# Mutating a minibinder against bacterial arsenate reductase

The target was bacterial arsenate reductase: MTAEPVIIWHNPRCSKSRGALKILEERGVPHEVRLYLENPPSVAEIEDVMAKLGITDPRQMMRKKEPEYRELGLQDADRAQLIRAMAEHPRLIERPILIREDRAIIARPPELAEDFLAA

The starting binder was: DEEDERDELIYEMLYDLLDELDEAADFFKSEEDMAIYYKITDEIMDMMFKYYRKMKKRKKKKKKQ

Folding the sequences together gives this model.
Amino acid sequence: MTAEPVIIWHNPRCSKSRGALKILEERGVPHEVRLYLENPPSVAEIEDVMAKLGITDPRQMMRKKEPEYRELGLQDADRAQLIRAMAEHPRLIERPILIREDRAIIARPPELAEDFLAA
Amino acid sequence: DEEDERDELIYEMLYDLLDELDEAADFFKSEEDMAIYYKITDEIMDMMFKYYRKMKKRKKKKKKQ
Repeated sequence: MTAEPVIIWHNPRCSKSRGALKILEERGVPHEVRLYLENPPSVAEIEDVMAKLGITDPRQMMRKKEPEYRELGLQDADRAQLIRAMAEHPRLIERPILIREDRAIIARPPELAEDFLAA
Repeated sequence: DEEDERDELIYEMLYDLLDELDEAADFFKSEEDMAIYYKITDEIMDMMFKYYRKMKKRKKKKKKQ
């Protein structure tokens, strides 16, 4: 018997990521922190998260204002190129992402974590 | 209603401000500047949580009525 912990793809420099983590801590929810900038997700992990987010367009989980987005020409990139870009340049990944079992959300604003936990 | 609209406006303004600060985070490079950044963004986040909880509490009250 074990409920799966919530995995948070966390960036400590991001206030909204810290806010979502604070909600997990205040609620006493078992969770594991993934410092995805230090330990980048693989292409397979990104595809898995996209399925859990319920998205098919990788741009829906990307930070399009990041300089790398323009510098790598990602506005013209196909799906496979976008996913690979996120794995190679994890700063492109929007945060925080909360993952539990077969579901995920981008907790922006962080209070969406409360609805996620209630589901 | 006017209280709900005002609280939502304040929350949205704080969210936008916080988003701008997060986008500018790389400009806070020294230890002193980083400390200021973390302090300010954490305070704004706490204010956002305060308004969020107030609005959520008010919605529950209206549902019971």

All structures and binding effects here were predicted by computation, and none should be taken as an experimental result.

## Around target E111

The first mutant combined M48S and F49N on the binder's second helix. M48 had grazed target E111, while F49 lay against target G19, I23, P110 and E111. The predicted call was that binding went down, so the starting design remained the current lead. No reliable pose emerged. Losing the ring from that largely nonpolar patch was a plausible cause, though M48S could have contributed.

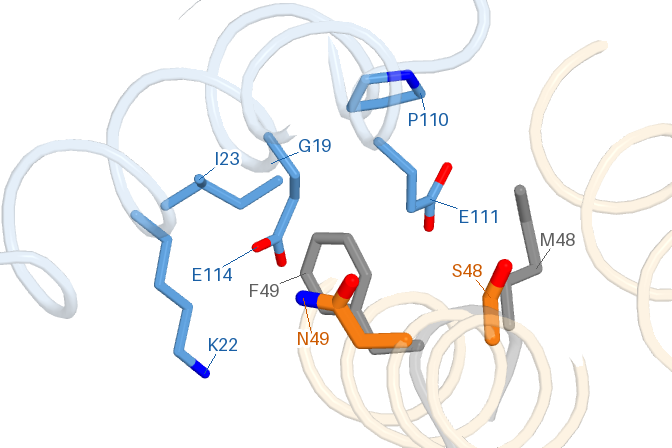
F49N and M48S near target G19, I23, P110 and E111, with old side chains gray, new ones orange and target residues blue. Each close-up shows one of several predicted models, with close polar atoms joined by dashes; the discussion ignores those that don't recur across predictions.

Next came Y11F and D19M on the first helix. Y11 had packed against and hydrogen-bonded to target E111, and D19 had formed salt bridges with target K16 and R108. Versus the current lead, this mutant was predicted to be a far weaker binder. It could not be placed with confidence, perhaps because both mutations removed polar groups that had faced charged partners.

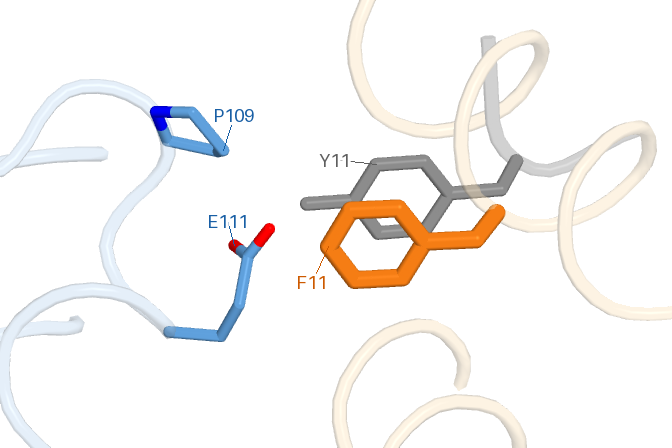
Y11F beside target P109 and E111.

D16N and M48K followed. Binder D16 had no lasting target contact, and M48 only brushed target E111. When binding was modelled, the result was a gain, and this mutant became the current lead. K48 formed a salt bridge with E111, binder D22 picked up packing against target C14, and N16 stayed uninvolved. The new charge pair was the likeliest explanation, although it was never tested alone.

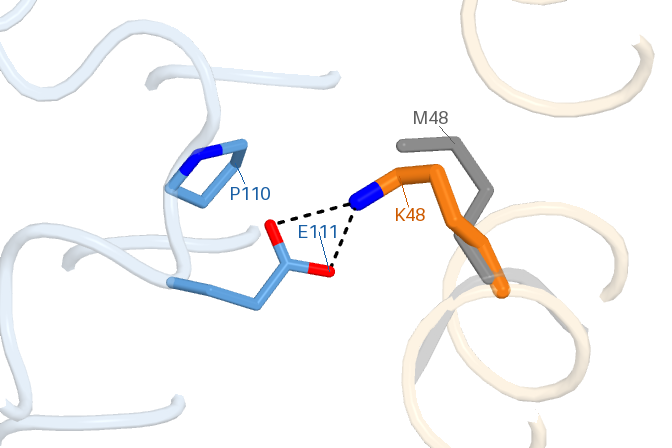
M48K beside target P110 and E111.

## Along target R13 to R18

L18Y and D42W replaced a leucine that skimmed target S15 and K16 and an aspartate paired with target R18. What happened to predicted binding was that it fell sharply. The model found no convincing complex. Large rings may have crowded this stretch, and tryptophan could not replace the aspartate's charge.

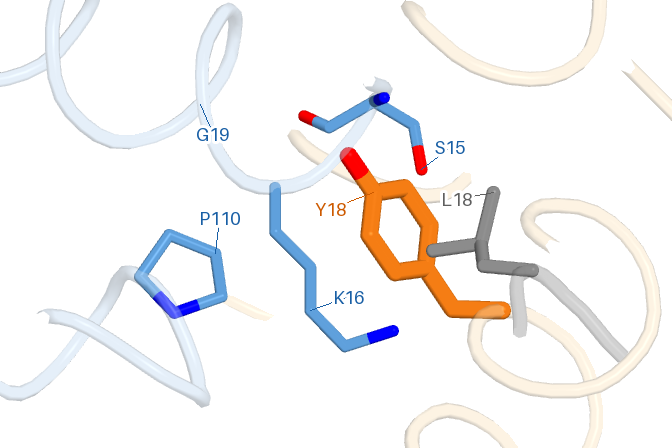
L18Y near target S15, K16, G19 and P110.

Y11N and A25W changed the tyrosine bonded to target E111 and an alanine just reaching target R13. Here the computed call was roughly flat, and the current lead stayed. N11 kept the hydrogen bond and W25 leaned on R13, but binder D26, M34 and T41 lost contacts with target R91, R13 and S15, respectively. Gains and losses may have cancelled.

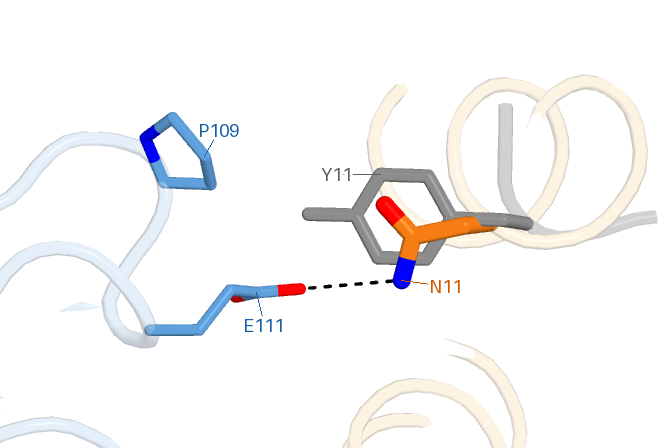
Y11N beside target P109 and E111.

Then came D22W and M34I. Binder D22 had packed against target C14 and S15, hydrogen-bonded to the side chain and backbone of S15, and paired with target K16. M34 had rested on target R13. Against the current lead, the mutant was expected to bind much more weakly. Its pose was uncertain. A bulky indole probably could not reproduce the aspartate's polar network, though M34I was not separately tested.

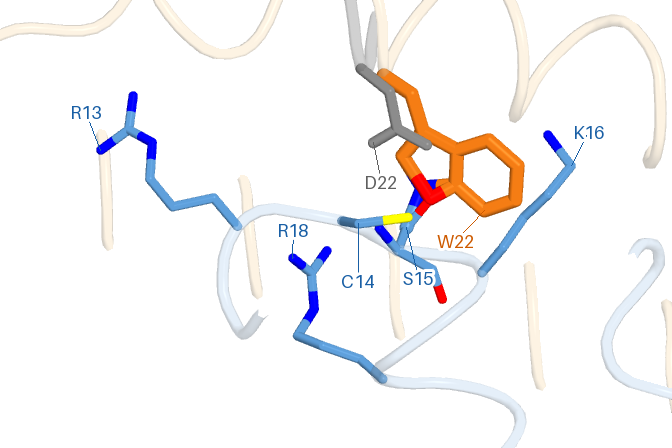
D22W among target R13, C14, S15, K16 and R18.

Y11N returned with L18S, altering the bond to target E111 and the light touch on target S15 and K16. The modelled result was approximate parity, leaving the current lead in place. S18 made hydrogen bonds to K16, but N11 now hardly reached E111, and binder M34 and M45 lost some packing. A small polar residue seemed tolerable at position 18.

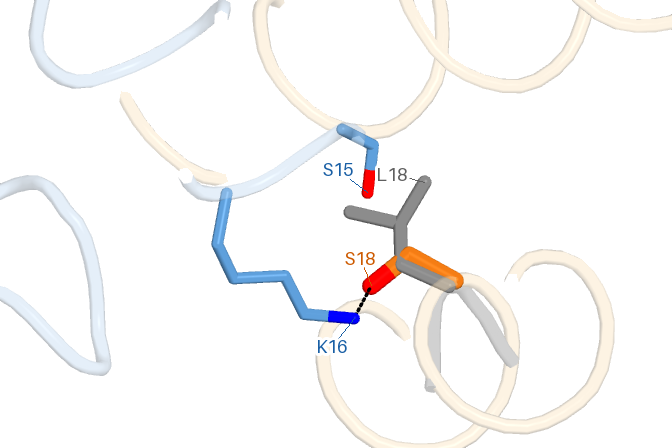
L18S beside target S15 and K16.

D22E and R53K both preserved charge. D22 had held target C14, S15 and K16, and R53 had bridged to target E26 and E114. Predicted binding went down. Binder E22 kept C14 and K16 and reached target R95 and R108, but lost the S15 hydrogen bonds, while K53 found no stable partner. Side-chain shape apparently mattered beyond charge, at one or both positions.

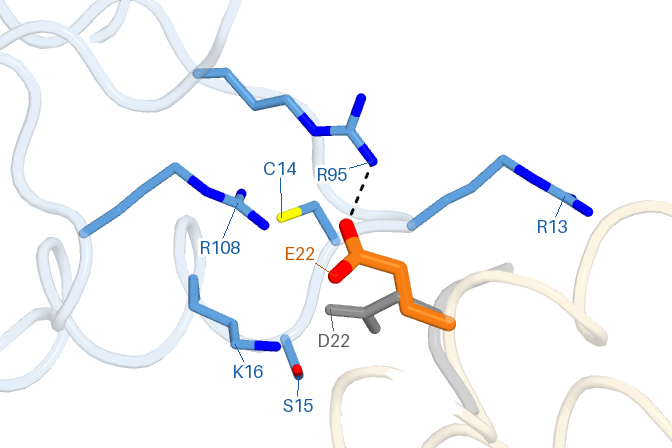
D22E among target S15, K16, R95 and R108.

## Facing target K16 and the E111–E114 patch

D19N and R53Y neutralized two binder charges, the first paired with target K16 and R108, the second with target E26 and E114. The prediction was that binding went up, making this the current lead. N19 hydrogen-bonded to K16, and Y53 both hydrogen-bonded to and packed against E114, while binder T41 lost its packing on target S15. Exposed salt bridges compete with water, so well-fitted neutral groups may have served better. Neither mutation could be credited alone.

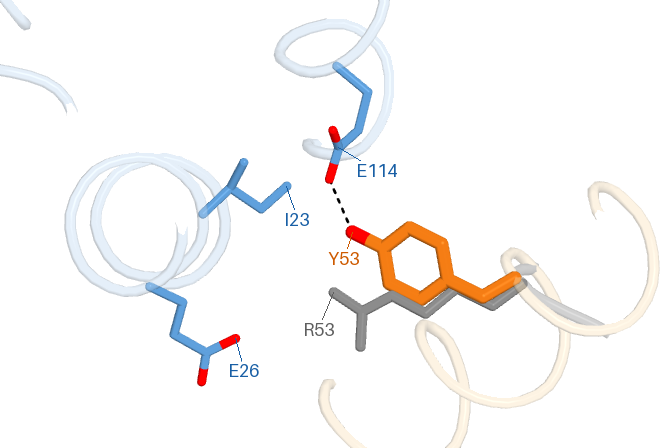
R53Y near target I23, E26 and E114.

L18Y was then paired with N19Q. Binder L18 had lightly touched target S15 and K16, and N19 had hydrogen-bonded to K16. Compared with the current lead, this was predicted to be a much weaker binder. No trustworthy pose was found. Both side chains had grown, suggesting limited room beside K16.

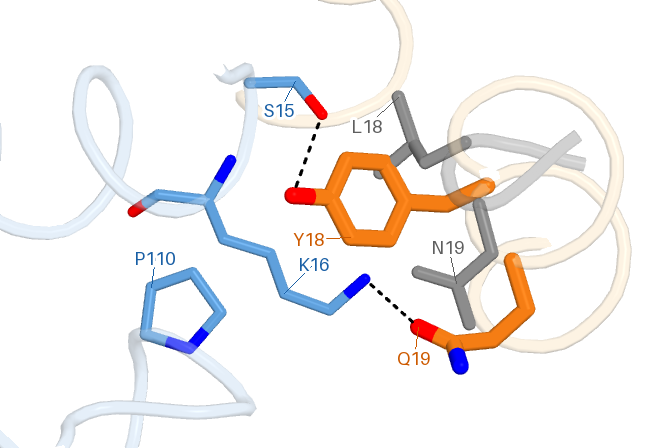
L18Y and N19Q near target S15, K16 and P110.

The next mutant carried Y11W, A25V and K59A. Y11 had contacted target E111, the A25 backbone had bonded to target R13, and K59 had no regular partner. Modelled binding showed a gain, and the current lead took on all three mutations. W11 kept the E111 contacts and added packing on target P109. V25 retained the backbone bond, A59 stayed clear, and binder T41 regained its packing on target S15. The indole, offering a broad face and a hydrogen-bond donor, plausibly helped, but its effect was not isolated.

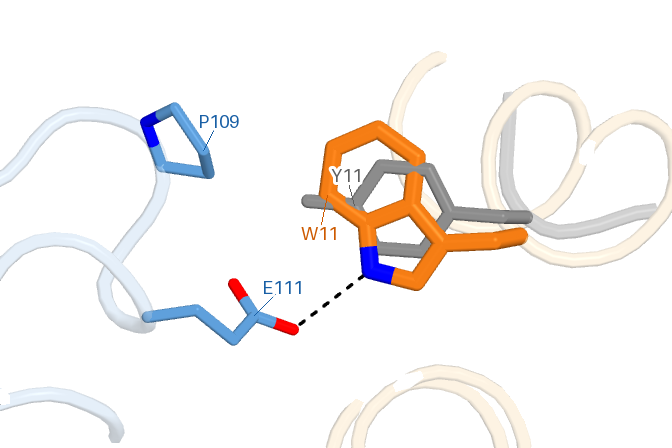
Y11W beside target P109 and E111.

L18A, N19Q and F49W changed the residue skimming target S15 and K16, the K16 hydrogen bond, and the ring on target G19, I23, P110 and E111. Computed binding dropped steeply. A18 still made only slight contact, and Q19 packed on K16 without the bond. W49 traded G19 and P110 for target E114, while binder M45 lost G19 and Y53 lost its E114 packing. The larger ring may have unseated the second helix.

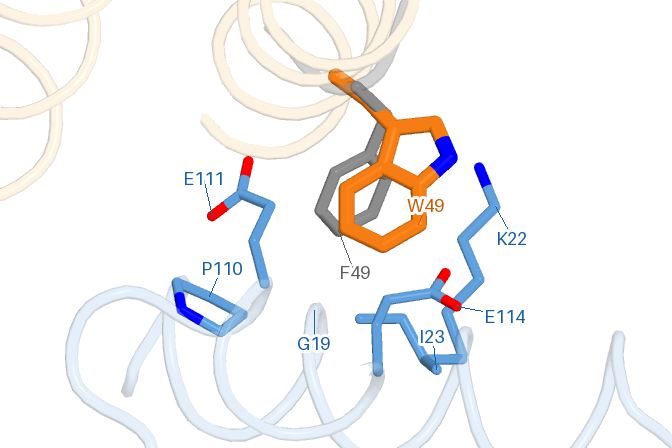
F49W near target G19, I23, P110, E111 and E114.

## Across the groove and its edges

T41I and K56R came next. Binder T41 had packed on target S15 and hydrogen-bonded to target R18, while K56 scarcely met target E114. The predicted call was essentially flat, so neither mutation was kept. I41 held S15 without the R18 bond, R56 formed a salt bridge with E114, and binder L18 settled against S15. Binder D26 lost target R91, and M34 and Y37 lost target R13, possibly offsetting the additions.

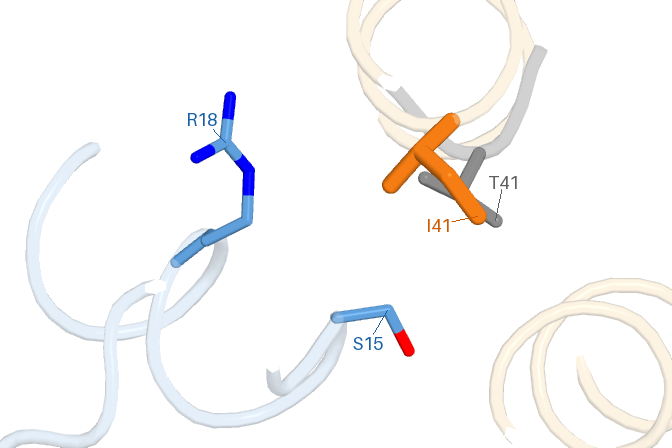
T41I beside target S15 and R18.

L18F and Y37M altered the leucine near target S15 and K16 and the tyrosine hydrogen-bonded to the target R13 backbone. Versus the current lead, the mutant was expected to be far weaker. Its placement was unresolved. Another ring at position 18 suggested crowding, though methionine also lacked the tyrosine's hydroxyl.

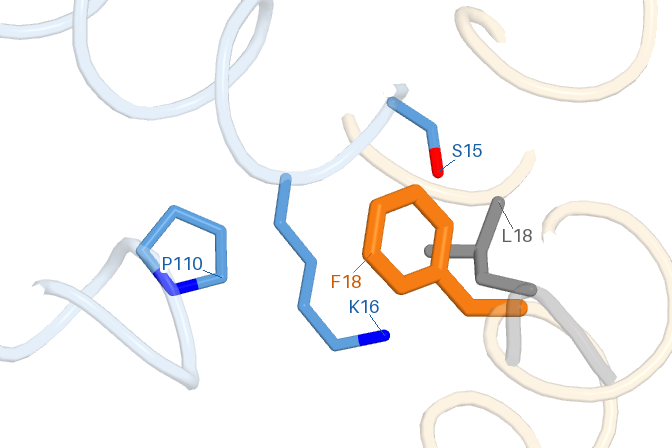
L18F near target S15, K16 and P110.

W11H, V25F and Y53R replaced residues contacting target P109 and E111, target R13, and target E114, respectively. The modelled result was a large loss. H11 kept the E111 hydrogen bond without the packing, F25 exchanged its backbone bond for packing on R13, and R53 paired with target E26 instead of E114. Binder D26, M34 and T41 also lost contacts. Reduced aromatic packing at positions 11 and 53 may have contributed.

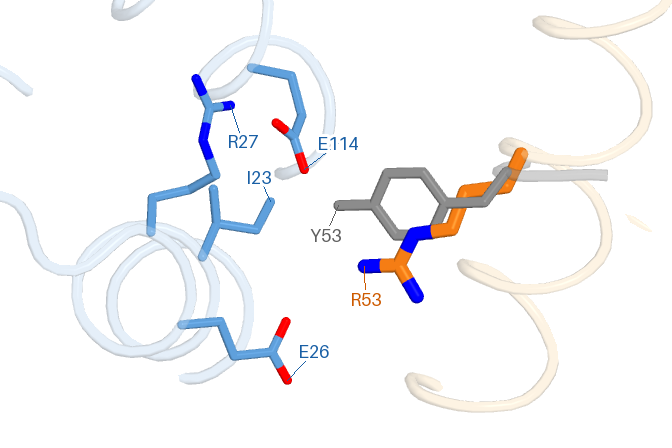
Y53R near target I23, E26, R27 and E114.

D26E, Y52F and K56R followed. Binder D26 had paired with target R91, Y52 had packed on target E111 and E114, and K56 had grazed E114. Predicted binding stayed about where it was, as did the current lead. F52 preserved the packing, so the hydroxyl looked dispensable. R56 bridged to target D115, perhaps compensating for binder E26 losing R91 and approaching the like-charged target E66.

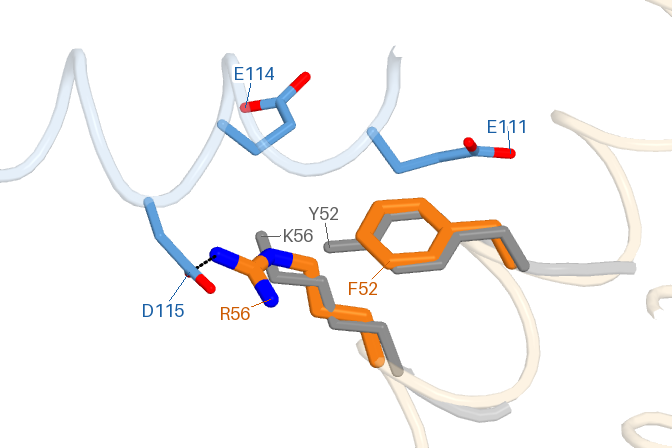
Y52F and K56R beside target E111, E114 and D115.

Y52F appeared again with Y37R and D46N. Besides Y52's packing, these affected Y37's bond to the target R13 backbone and D46's salt bridge with target K22. The computed call was that binding went far down. No dependable pose resulted. Since Y52F had been tolerated, suspicion fell on the other mutations, which both made the binder more positive opposite basic target residues.

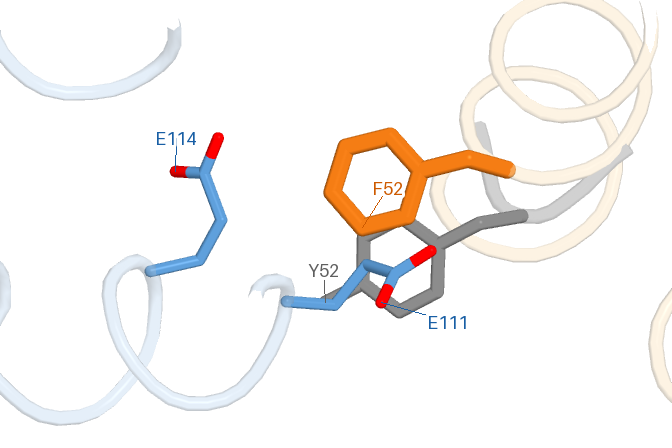
Y52F, overlaid on the earlier design's pose, beside target E111 and E114.

N19L, Y38F and F49W changed the hydrogen bond to target K16, a ring resting on target R18, and the ring on target G19, I23, P110 and E111. Relative to the current lead, predicted binding was much weaker. L19 only brushed target K16 and R108, and F38 packed on R18 and target R13. W49 gained target K22 and a hydrogen bond to E111 but again left P110. Binder D22 lost its packing on target S15, and M34 and Y37 lost R13. As with N19Q and F49W earlier, larger replacements seemed to fit poorly.

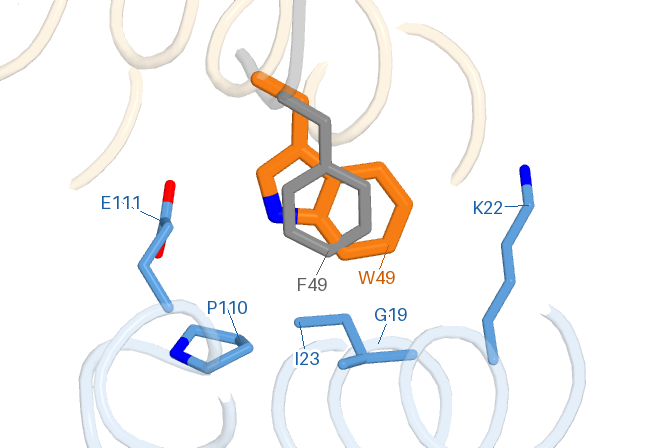
F49W near target G19, K22, I23, P110 and E111.

## What the target wants from a binder

The best design carried Y11W, D16N, D19N, A25V, M48K, R53Y and K59A, and was predicted to bind far better than the start, with a confidently modelled interface.

Its sequence was: DEEDERDELIWEMLYNLLNELDEAVDFFKSEEDMAIYYKITDEIMDMKFKYYYKMKKRAKKKKKQ

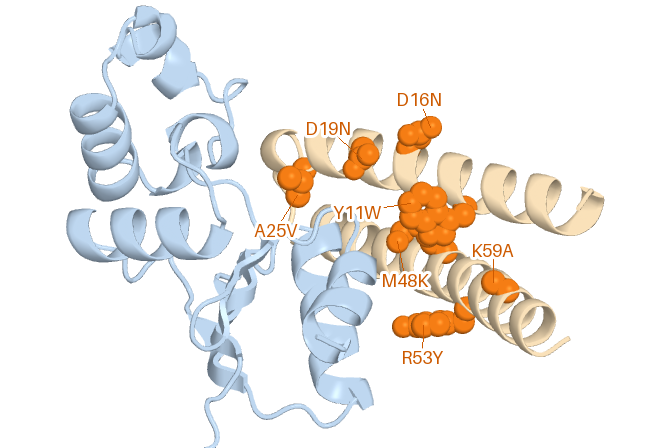
The final complex, with the target pale blue, the binder pale orange and side chains differing from the start as orange spheres.

Along the target's basic stretch, the predictions favored short polar or acidic binder residues: N19 at K16, D22 at S15 and K16, D42 at R18 and D46 at K22. Binder Y37 supplied a hydrogen bond to the R13 backbone.

Around target P109 to E114, they favored aromatic packing from binder W11, F49 and Y53, with either tyrosine or phenylalanine at 52, and a positive K48 facing E111. Binder Y15 and M45 also packed against the target but were never varied.

The predictions disfavored mutants with rings at binder position 18, longer or nonpolar residues at 19, or replacements for D22, Y37 or F49. Because mutations always came in groups, these preferences remained inferences.